Designing an antibody Fv against an ACT domain-containing protein from Peptoniphilus

The target sequence: MKAVINIVGKDKVGIVHKSTGLLVKYGINIVDINQTIIDGYFNMIMIVDISKMSGSFDDLIHDYGKLEREIEVKIKVMHEDIFNAMHII

The starting heavy and light chains, each numbered sequentially: VH: QVQLVQSGAEVKKPGASVKVSCKASGYNFTLFKIHWVRQAPGQGLEWMGTINPNSGNTNYAQKFQGRVSMTRDTSTSTVYMELSSLRYEDTAVYYCARLIHSQFFGGGGYLTLFLGYWGQGTLVTVSS VL: QSVLTQPASVSGSPGQSITISCTGTSSEIEDFDAISWYQQHPGKAPKLMIYEVSKRPSGVSSRFSGSKSGNTASLTISGLQAEDEADYYCFSEAKNGRLVFGGGTKLTVL

Structure prediction before any mutation:
């Protein structure tokens, strides 16, 4: 059971540290991560395994919402069922 | 489609306990916490606490510590709220509710949460 | 006692505008930009009207609007109609991760 986390905004110190710190809080392993910086804008996509997380999925979304406001970036947290229903193919 | 369906109305005597059920459907039950909110006649909405259906962990409002117990049964996708040592002032409609996150309403906003899915409510009357 | 303070009641005539206030403190409220508003008719569960201070869910009339100044959020209802007669609650996260409703405001349409 996986989730996709996308972070977009102006690049600043600590985005990766703070965003992955929330995963550690819930015991969530990163399956894949891709990060780019384009013209001073940060973009990161993480695929994470939530099968054994210690909290709830909505706790994770809530904590990323607080982080989103703290560091002034946009964060989307999607369960794999929602992501798969988009039919990316 | 997300639904929260609660058990029927109850009449209890002071000192008794009541157990209200909330059956969830239309989503992955273990992913989202269920909150309990009550409303006494002529009064406002009062948050009682929450349960994580995955772990069974709870967080109760201080007012209800020691009197409230929230449990779940993952096989039936059902949460329960039990309120013990009932008093006349516990007469209320009891709601279960689930959060929705703003990312599901479109647009590029910050993630916020609000109670978007509500059960129909369960009237509990405490009388002698 | 709620940490979010609302007036107990407000009234207006059909066609008028009214405003309901919701005031907290920074020591008690986690994020004043995350305030939401609920409408409740008698015997029914609350309905979300406004989220993130000023945003409307699909299906909510544009007569409902929200704003914030400092630690006070406001719900404004323009062009009052009889169906707007209900109880209105603001909602937020308190410090310590707990959830809180305002005390509620009864709107009467005269």
């Amino acid at each position: 059971m996986k989730a996709v986390i996308n972070i977009v905004g102006k690049d600043k110190v600590g985005i990766v540290h703070k965003s992955t710190g929330l995963l550690v809080k819930y015991g969530i392993n990163i399956v894949d991560i891709n990060q780019t910086i384009i013209d001073g804008y940060f973009n990161m996509i993480m695929i994470v395994d939530i099968s054994k997380m210690s909290g709830s999925f909505d706790d994770l979304i809530h904590d990323y919402g607080k982080l989103e406001r703290e560091i002034e970036v946009k964060i989307k947290v999607m369960h794999e069922d929602i992501f798969n229903a988009m039919h990316i193919i | 489609q997300v639904q929260l369906v609660q058990s029927g109305a109850e009449v209890k005597k002071p000192g008794a306990s009541v157990k209200v059920s909330c059956k969830a459907s239309g989503y992955n039950f273990t992913l989202f916490k269920i909150h309990w909110v009550r409303q006494a006649p002529g009064q406002g909405l009062e948050w009682m606490g929450t349960i994580n259906p995955n772990s069974g962990n709870t967080n109760y409002a201080q007012k209800f510590q020691g009197r409230v117990s929230m449990t779940r049964d993952t096989s039936t996708s059902t949460v329960y709220m039990e309120l013990s040592s009932l008093r006349y002032e516990d007469t209320a409609v009891y709601y279960c509710a689930r959060l929705i996150h703003s990312q599901f309403f479109g647009g590029g906003g910050y993630l916020t949460l609000f109670l978007g899915y509500w059960g129909q409510g369960t009237l509990v009357t405490v009388s002698s | 006692q709620s940490v979010l303070t609302q007036p107990a009641s407000v009234s207006g005539s059909p066609g008028q505008s009214i405003t309901i206030s919701c005031t907290g403190t920074s020591s008690e409220i986690e994020d004043f930009d995350a305030i939401s508003w609920y409408q409740q008719h008698p015997g029914k569960a609350p309905k979300l009207m406004i989220y993130e201070v000023s945003k409307r869910p699909s299906g909510v009339s544009s007569r409902f609007s929200g704003s914030k100044s400092g630690n006070t959020a406001s719900l404004t209802i323009s062009g009052l109609q009889a169906e707007d007669e209900a109880d209105y609650y603001c909602f937020s996260e308190a410090k310590n991760g707990r959830l809180v409703f305002g005390g509620g405001t009864k709107l009467t349409v005269l």

Every structure and binding effect here is predicted by computation, and none is measured.

1. We begin with heavy K33H and heavy Y110D. In CDR-H1, K33 forms a salt bridge with target D59 and a backbone hydrogen bond to D58, while Y110, in CDR-H3, rests against target E68 and R69. This variant is predicted to lose affinity. It finds no reliable pose, but giving up a salt bridge and an aromatic contact together is a plausible cost.

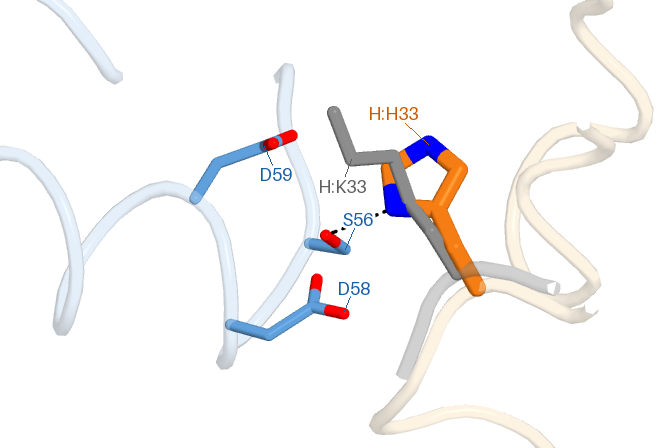
Heavy K33H near target S56, D58 and D59, with the old side chain gray, the new one orange and target residues blue. Here and below, any dashes link polar atoms that lie close in one sampled model; the text counts only contacts that most of the models share.

2. The starting design remains our parent, and we try heavy F32K with heavy Y110R. F32, in CDR-H1, lies against target F57 and D58, and Y110 against E68 and R69. Swap these in and the predicted binding is much weaker. No dependable pose emerges, though flexible, charged side chains may be poor substitutes for these rings.

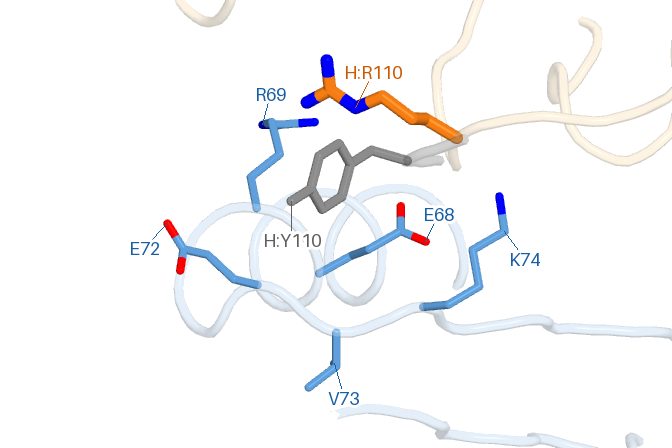
Heavy Y110R with target E68, R69, E72, V73 and K74.

3. Next come heavy L31Y and light E30M. L31, in CDR-H1, touches target F57 and H79 and shares backbone hydrogen bonds with F57 and D58. E30, in CDR-L1, leans on target K66. Following these changes, the binder is expected to hold the target less tightly. Its placement is uncertain; tyrosine may crowd the backbone pairing, or methionine may suit a lysine neighbor less well.

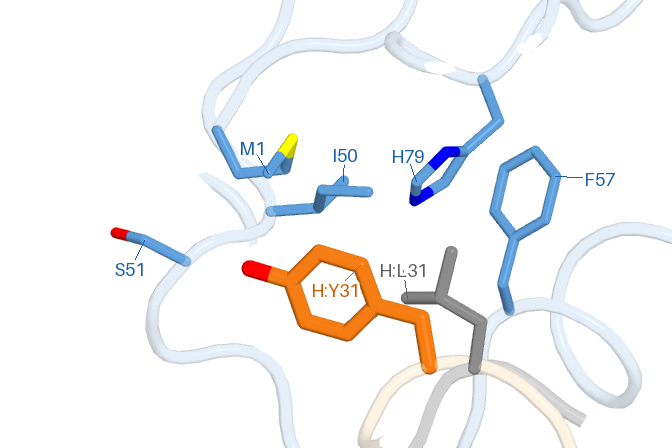
Heavy L31Y among target M1, I50, S51, F57 and H79.

4. Now we pair heavy N54W with light E30Y. N54, in CDR-H2, only grazes target M53 and G55, and E30 touches K66. With both aromatics in place, predicted affinity decreases. There is no trustworthy pose, so contacts cannot tell us why.

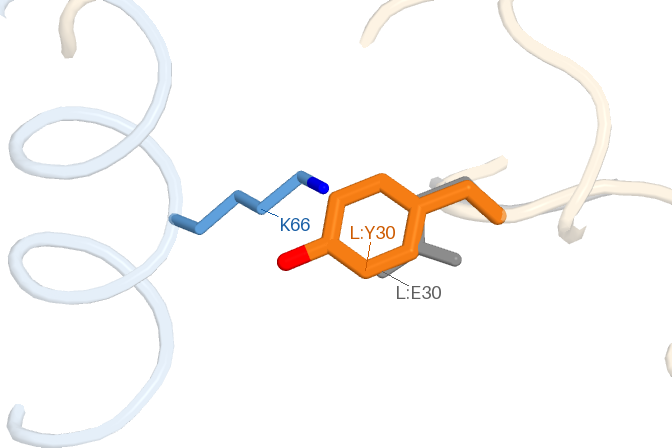
Light E30Y beside target K66.

5. Here heavy F32K is combined with heavy L111H. F32 contacts target F57 and D58. L111, in CDR-H3, nestles among target I61, Y64, G65 and I75, where a helix meets a strand, and its backbone bonds to E68. The variant loses a great deal of predicted affinity. The pose is again unresolved, but both changes put polar groups against hydrophobic surface, a likely penalty.

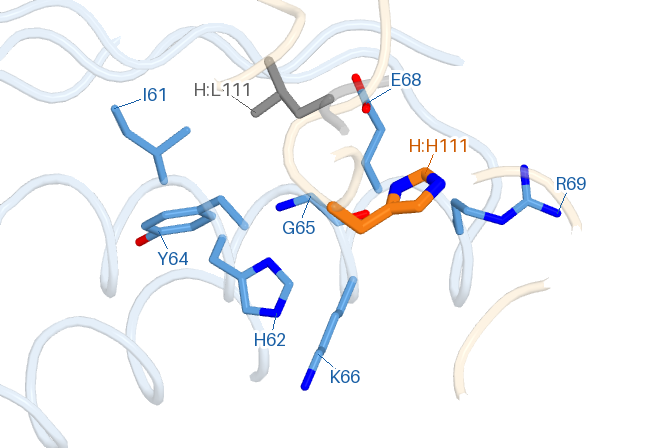
Heavy L111H, laid onto the parent's pose, with target I61, H62, Y64, G65 and E68.

6. We turn to heavy L99Y and heavy G109D, both in CDR-H3. L99 hardly reaches target D58, and G109 just brushes target E68. Swap in this pair and we get a stronger predicted binder. Y99 now rests on D58, and the backbone of D109 hydrogen-bonds to target K74. The pose shifts: heavy L31 trades its packing on target F57 for M53, heavy F32 and H101 leave D58, and heavy N54 bonds to the backbone of target M53 and G55. The gain may come from this reseating as much as from either side chain. This becomes the parent.

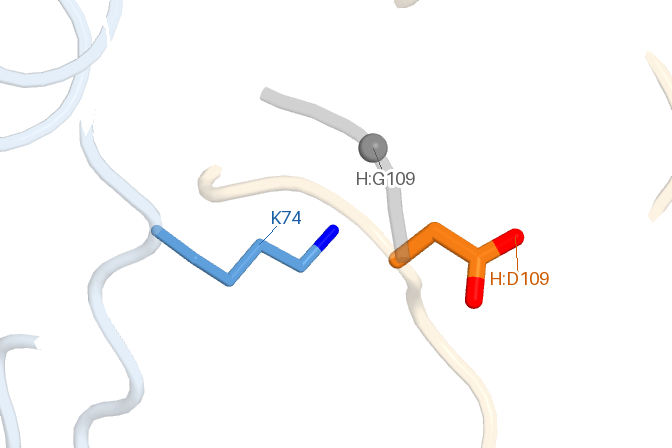
Heavy G109D beside target K74.

7. On this parent we make heavy N54D and heavy Y99I. N54 bonds to the target backbone at M53 and G55, and Y99 contacts D58. Following these changes, the binder is predicted to bind far less tightly. I99 still touches D58, but D54 has no lasting contact. The pose moves, and despite new contacts elsewhere, heavy Q103 loses its bond to target I75. Aspartate lacks asparagine's side-chain hydrogen-bond donor, which may explain its release from the loop.

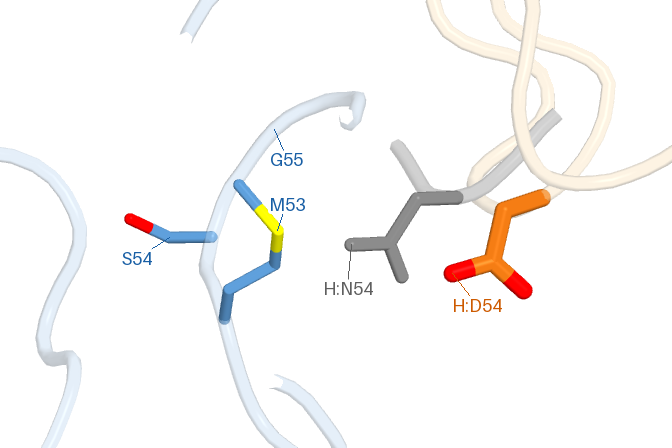
Heavy N54D by target M53, S54 and G55.

8. Next are heavy N54R and heavy Q103I. N54 holds the target loop at M53 and G55, while Q103, in CDR-H3, bonds to the strand backbone at target I75 and V77 and touches K76. With these changes, affinity will probably fall sharply. No convincing pose is found. Isoleucine cannot make glutamine's side-chain hydrogen bonds, and arginine may be too long for the loop.

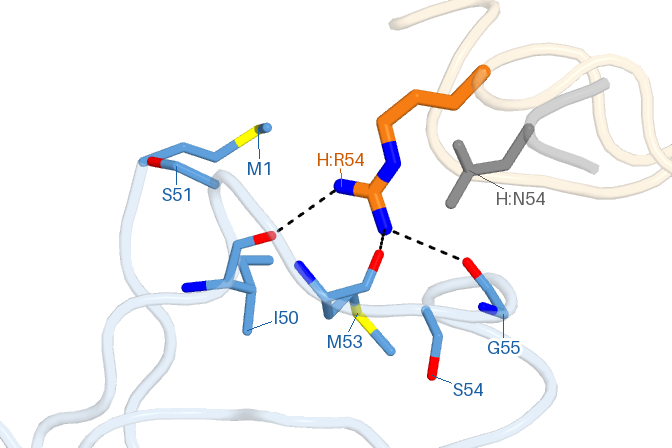
Heavy N54R with target M1, I50, S51, M53, S54 and G55.

9. Now consider heavy N52D and heavy F104D. N52, in CDR-H2, skims target G55, S56 and D59, and F104, in CDR-H3, lies on target D81 and I82. This variant gains predicted affinity. D104 hydrogen-bonds to the backbone of target H79 and sits against H79 and I82. D52 is close to the like charge of target D59, which looks unhelpful, so the new bond is the likelier benefit, though the pair is not separated. We carry both forward.

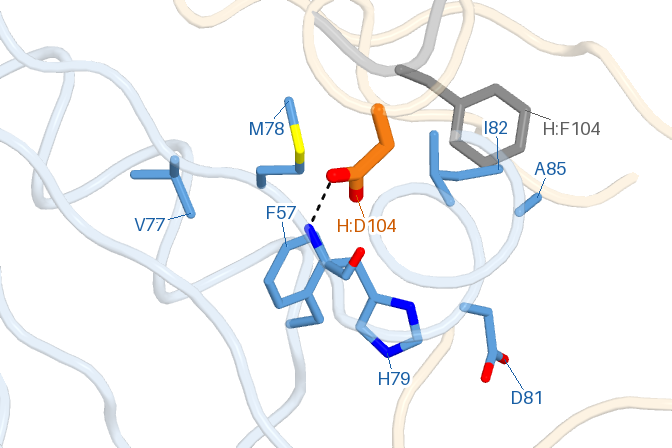
Heavy F104D with target M78, H79, D81 and I82.

10. We then try heavy N54H and heavy D109Q. In this parent, N54 bonds to the backbone of target M53, S54 and G55, and D109 only grazes target K74 and K76. Swap these in and the modelled binding is much weaker. H54 touches S54 and G55 but keeps only the bond to S54, Q109 barely reaches target E68, and light E93, in CDR-L3, lets go of target H62. A rigid ring probably cannot reproduce the amide's hold on the loop.

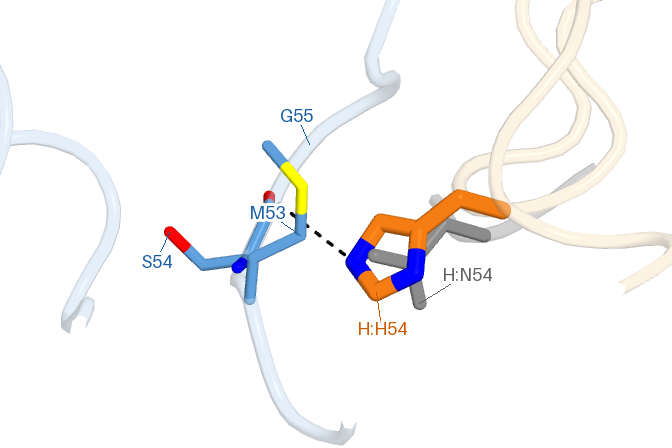
Heavy N54H against target M53, S54 and G55.

11. This variant carries heavy L31V and heavy N54K. L31 sits against target I50 and M53 and pairs its backbone with F57, while N54 bonds along M53 to G55. Following these changes, the binder is expected to bind much less tightly. V31 keeps the backbone pairing but now touches target M1 and F57, and K54 bonds only to M53. Both changes seem to loosen the grip on the same loop.

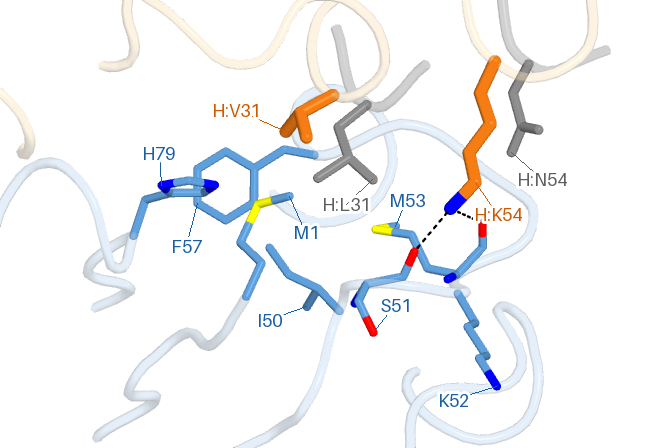
Heavy L31V and N54K with target M1, I50, M53 and F57.

12. Next we combine heavy D104F, a reversion, with heavy L111P. D104 bonds to the backbone of target H79, and L111 fills the patch formed by target I61, Y64, G65, I75 and V77. With this pair, predicted affinity drops steeply. F104 touches target M78 and I82 without the hydrogen bond, and P111 has no stable contact. Earlier parents tolerated F104, so the emptied hydrophobic patch is probably the larger cost.

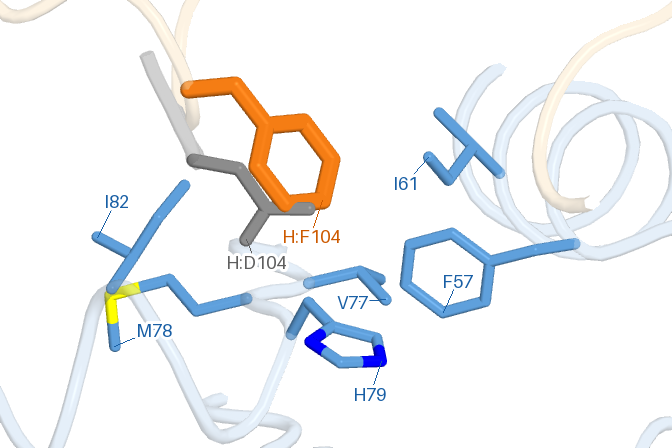
Heavy D104F with target M78, H79 and I82.

13. Now come heavy F32L and heavy Y110P. F32 lies against target F57 and H79, while Y110 by now scarcely touches target K74. The variant is predicted to lose much of its affinity. The pose shifts, with L32 on target D58 and P110 against I61, Y64, G65, E68 and I75. Heavy L31 leaves target I50 and M53 for F57 and H79, and heavy N54 loses its bond to M53. Proline's new contacts apparently do not repay the disturbance at that loop.

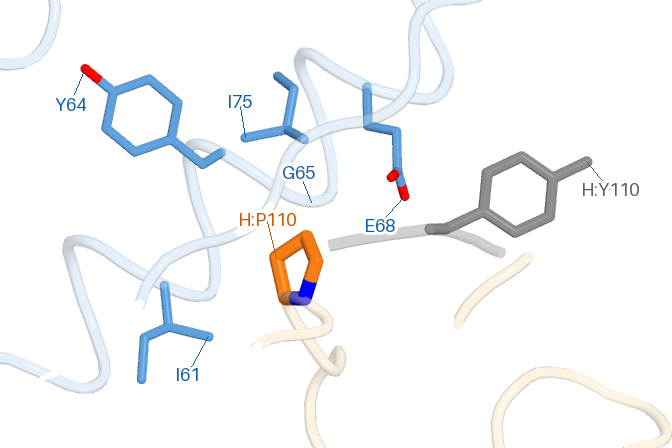
Heavy Y110P, with the parent laid onto the new pose, by target I61, Y64, G65, E68 and I75.

14. We try heavy F32Y and heavy D52E. F32 touches target F57 and H79, and D52 sits near target D59. Swap them in and the binder ends up stronger, by prediction. Y32 stays on F57 and adds a hydrogen bond to H79. E52 reaches target G55 and S56, though it remains near D59, and light D33, in CDR-L1, gains a salt bridge with target R69. Each change plausibly extends its residue's reach without upsetting the fit. This is the new parent.

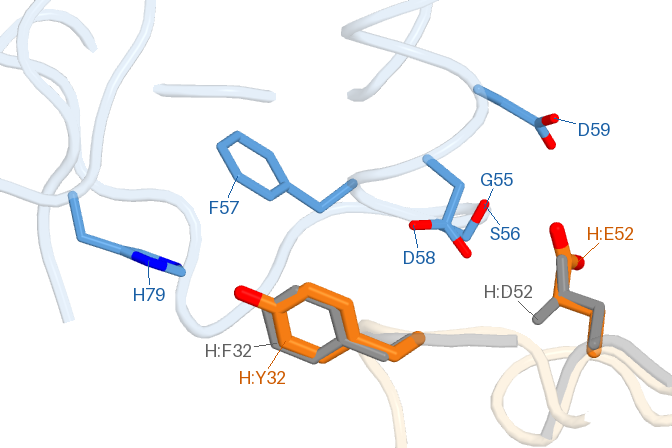
Heavy F32Y and D52E with target G55, S56, F57, D59 and H79.

15. Here we make heavy N54K and heavy G108H. N54 bonds to the backbone of target M53 and G55, and G108, in CDR-H3, brushes target K76. Following these changes, the binder is predicted to hold on far less tightly. K54 bonds to target S51 and M53, while H108 hardly touches K74. Heavy D104 and D109 lose their bonds to target H79 and K74, and heavy L31 leaves M53. Lysine may misalign CDR-H2, or CDR-H3 may need glycine's flexibility.

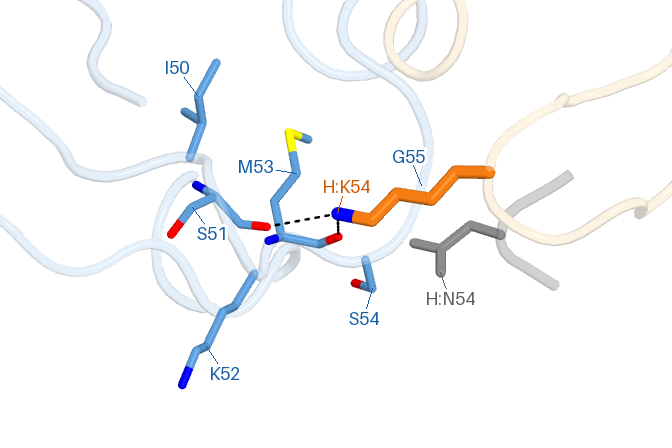
Heavy N54K by target S51, M53, S54 and G55.

16. We take heavy H101L and heavy Q103M, both in CDR-H3. H101 contacts target I61 and V77 and bonds to the V77 backbone, while Q103 bonds to the backbone of I75 and V77. With these changes, affinity will probably decrease greatly. L101 keeps only I61, M103 rests on target V77 and M78, and heavy D104 and D109 also lose their bonds to the strand. Nonpolar side chains likely leave that exposed backbone without partners.

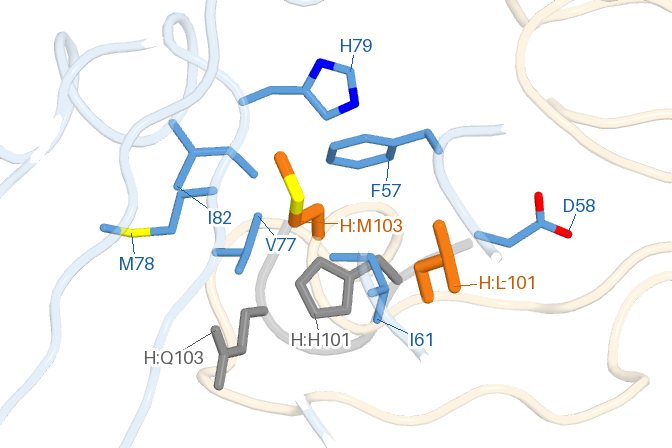
Heavy H101L and Q103M with target I61, V77 and M78.

The best design is variant 14, with a confidently modelled interface and far better predicted binding than the start. It carries heavy F32Y, N52E, L99Y, F104D and G109D, and an unchanged light chain.

Its sequence: VH: QVQLVQSGAEVKKPGASVKVSCKASGYNFTLYKIHWVRQAPGQGLEWMGTIEPNSGNTNYAQKFQGRVSMTRDTSTSTVYMELSSLRYEDTAVYYCARYIHSQDFGGGDYLTLFLGYWGQGTLVTVSS VL: QSVLTQPASVSGSPGQSITISCTGTSSEIEDFDAISWYQQHPGKAPKLMIYEVSKRPSGVSSRFSGSKSGNTASLTISGLQAEDEADYYCFSEAKNGRLVFGGGTKLTVL

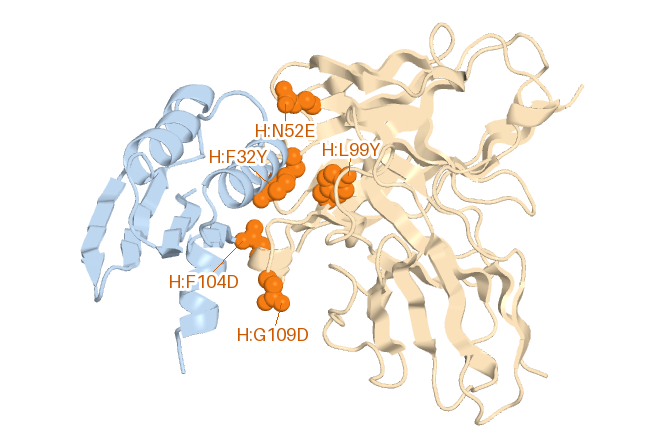
The final complex, with the target pale blue, the binder pale orange and side chains that differ from the start as orange spheres.

So what does this target want? Since changes always come in pairs, single-position preferences are inferences. The predictions favor hydrogen bonding along the target strand from K74 to H79, through polar heavy H101, Q103 and D104 and the backbone of heavy D109. Beside that strand, they favor hydrophobic heavy L111 in the patch around target I61, Y64 and I75, with heavy L113 on I61 and H62.

Around the target loop and the start of the helix, they favor heavy L31 on I50 and M53, a tyrosine at heavy 32 for F57 and H79, and a small neutral amide at heavy 54 for the loop backbone. Heavy Y99 rests on D58, heavy K33 pairs with D59, and heavy E52 is tolerated near that same charge. Acidic light D31 and D33 meet target R69, and light E93 bonds to H62.

The predictions argue against replacing heavy N54, removing the ring at heavy 32, putting proline at heavy 110 or 111, or exchanging the strand-binding polar residues for hydrophobic ones.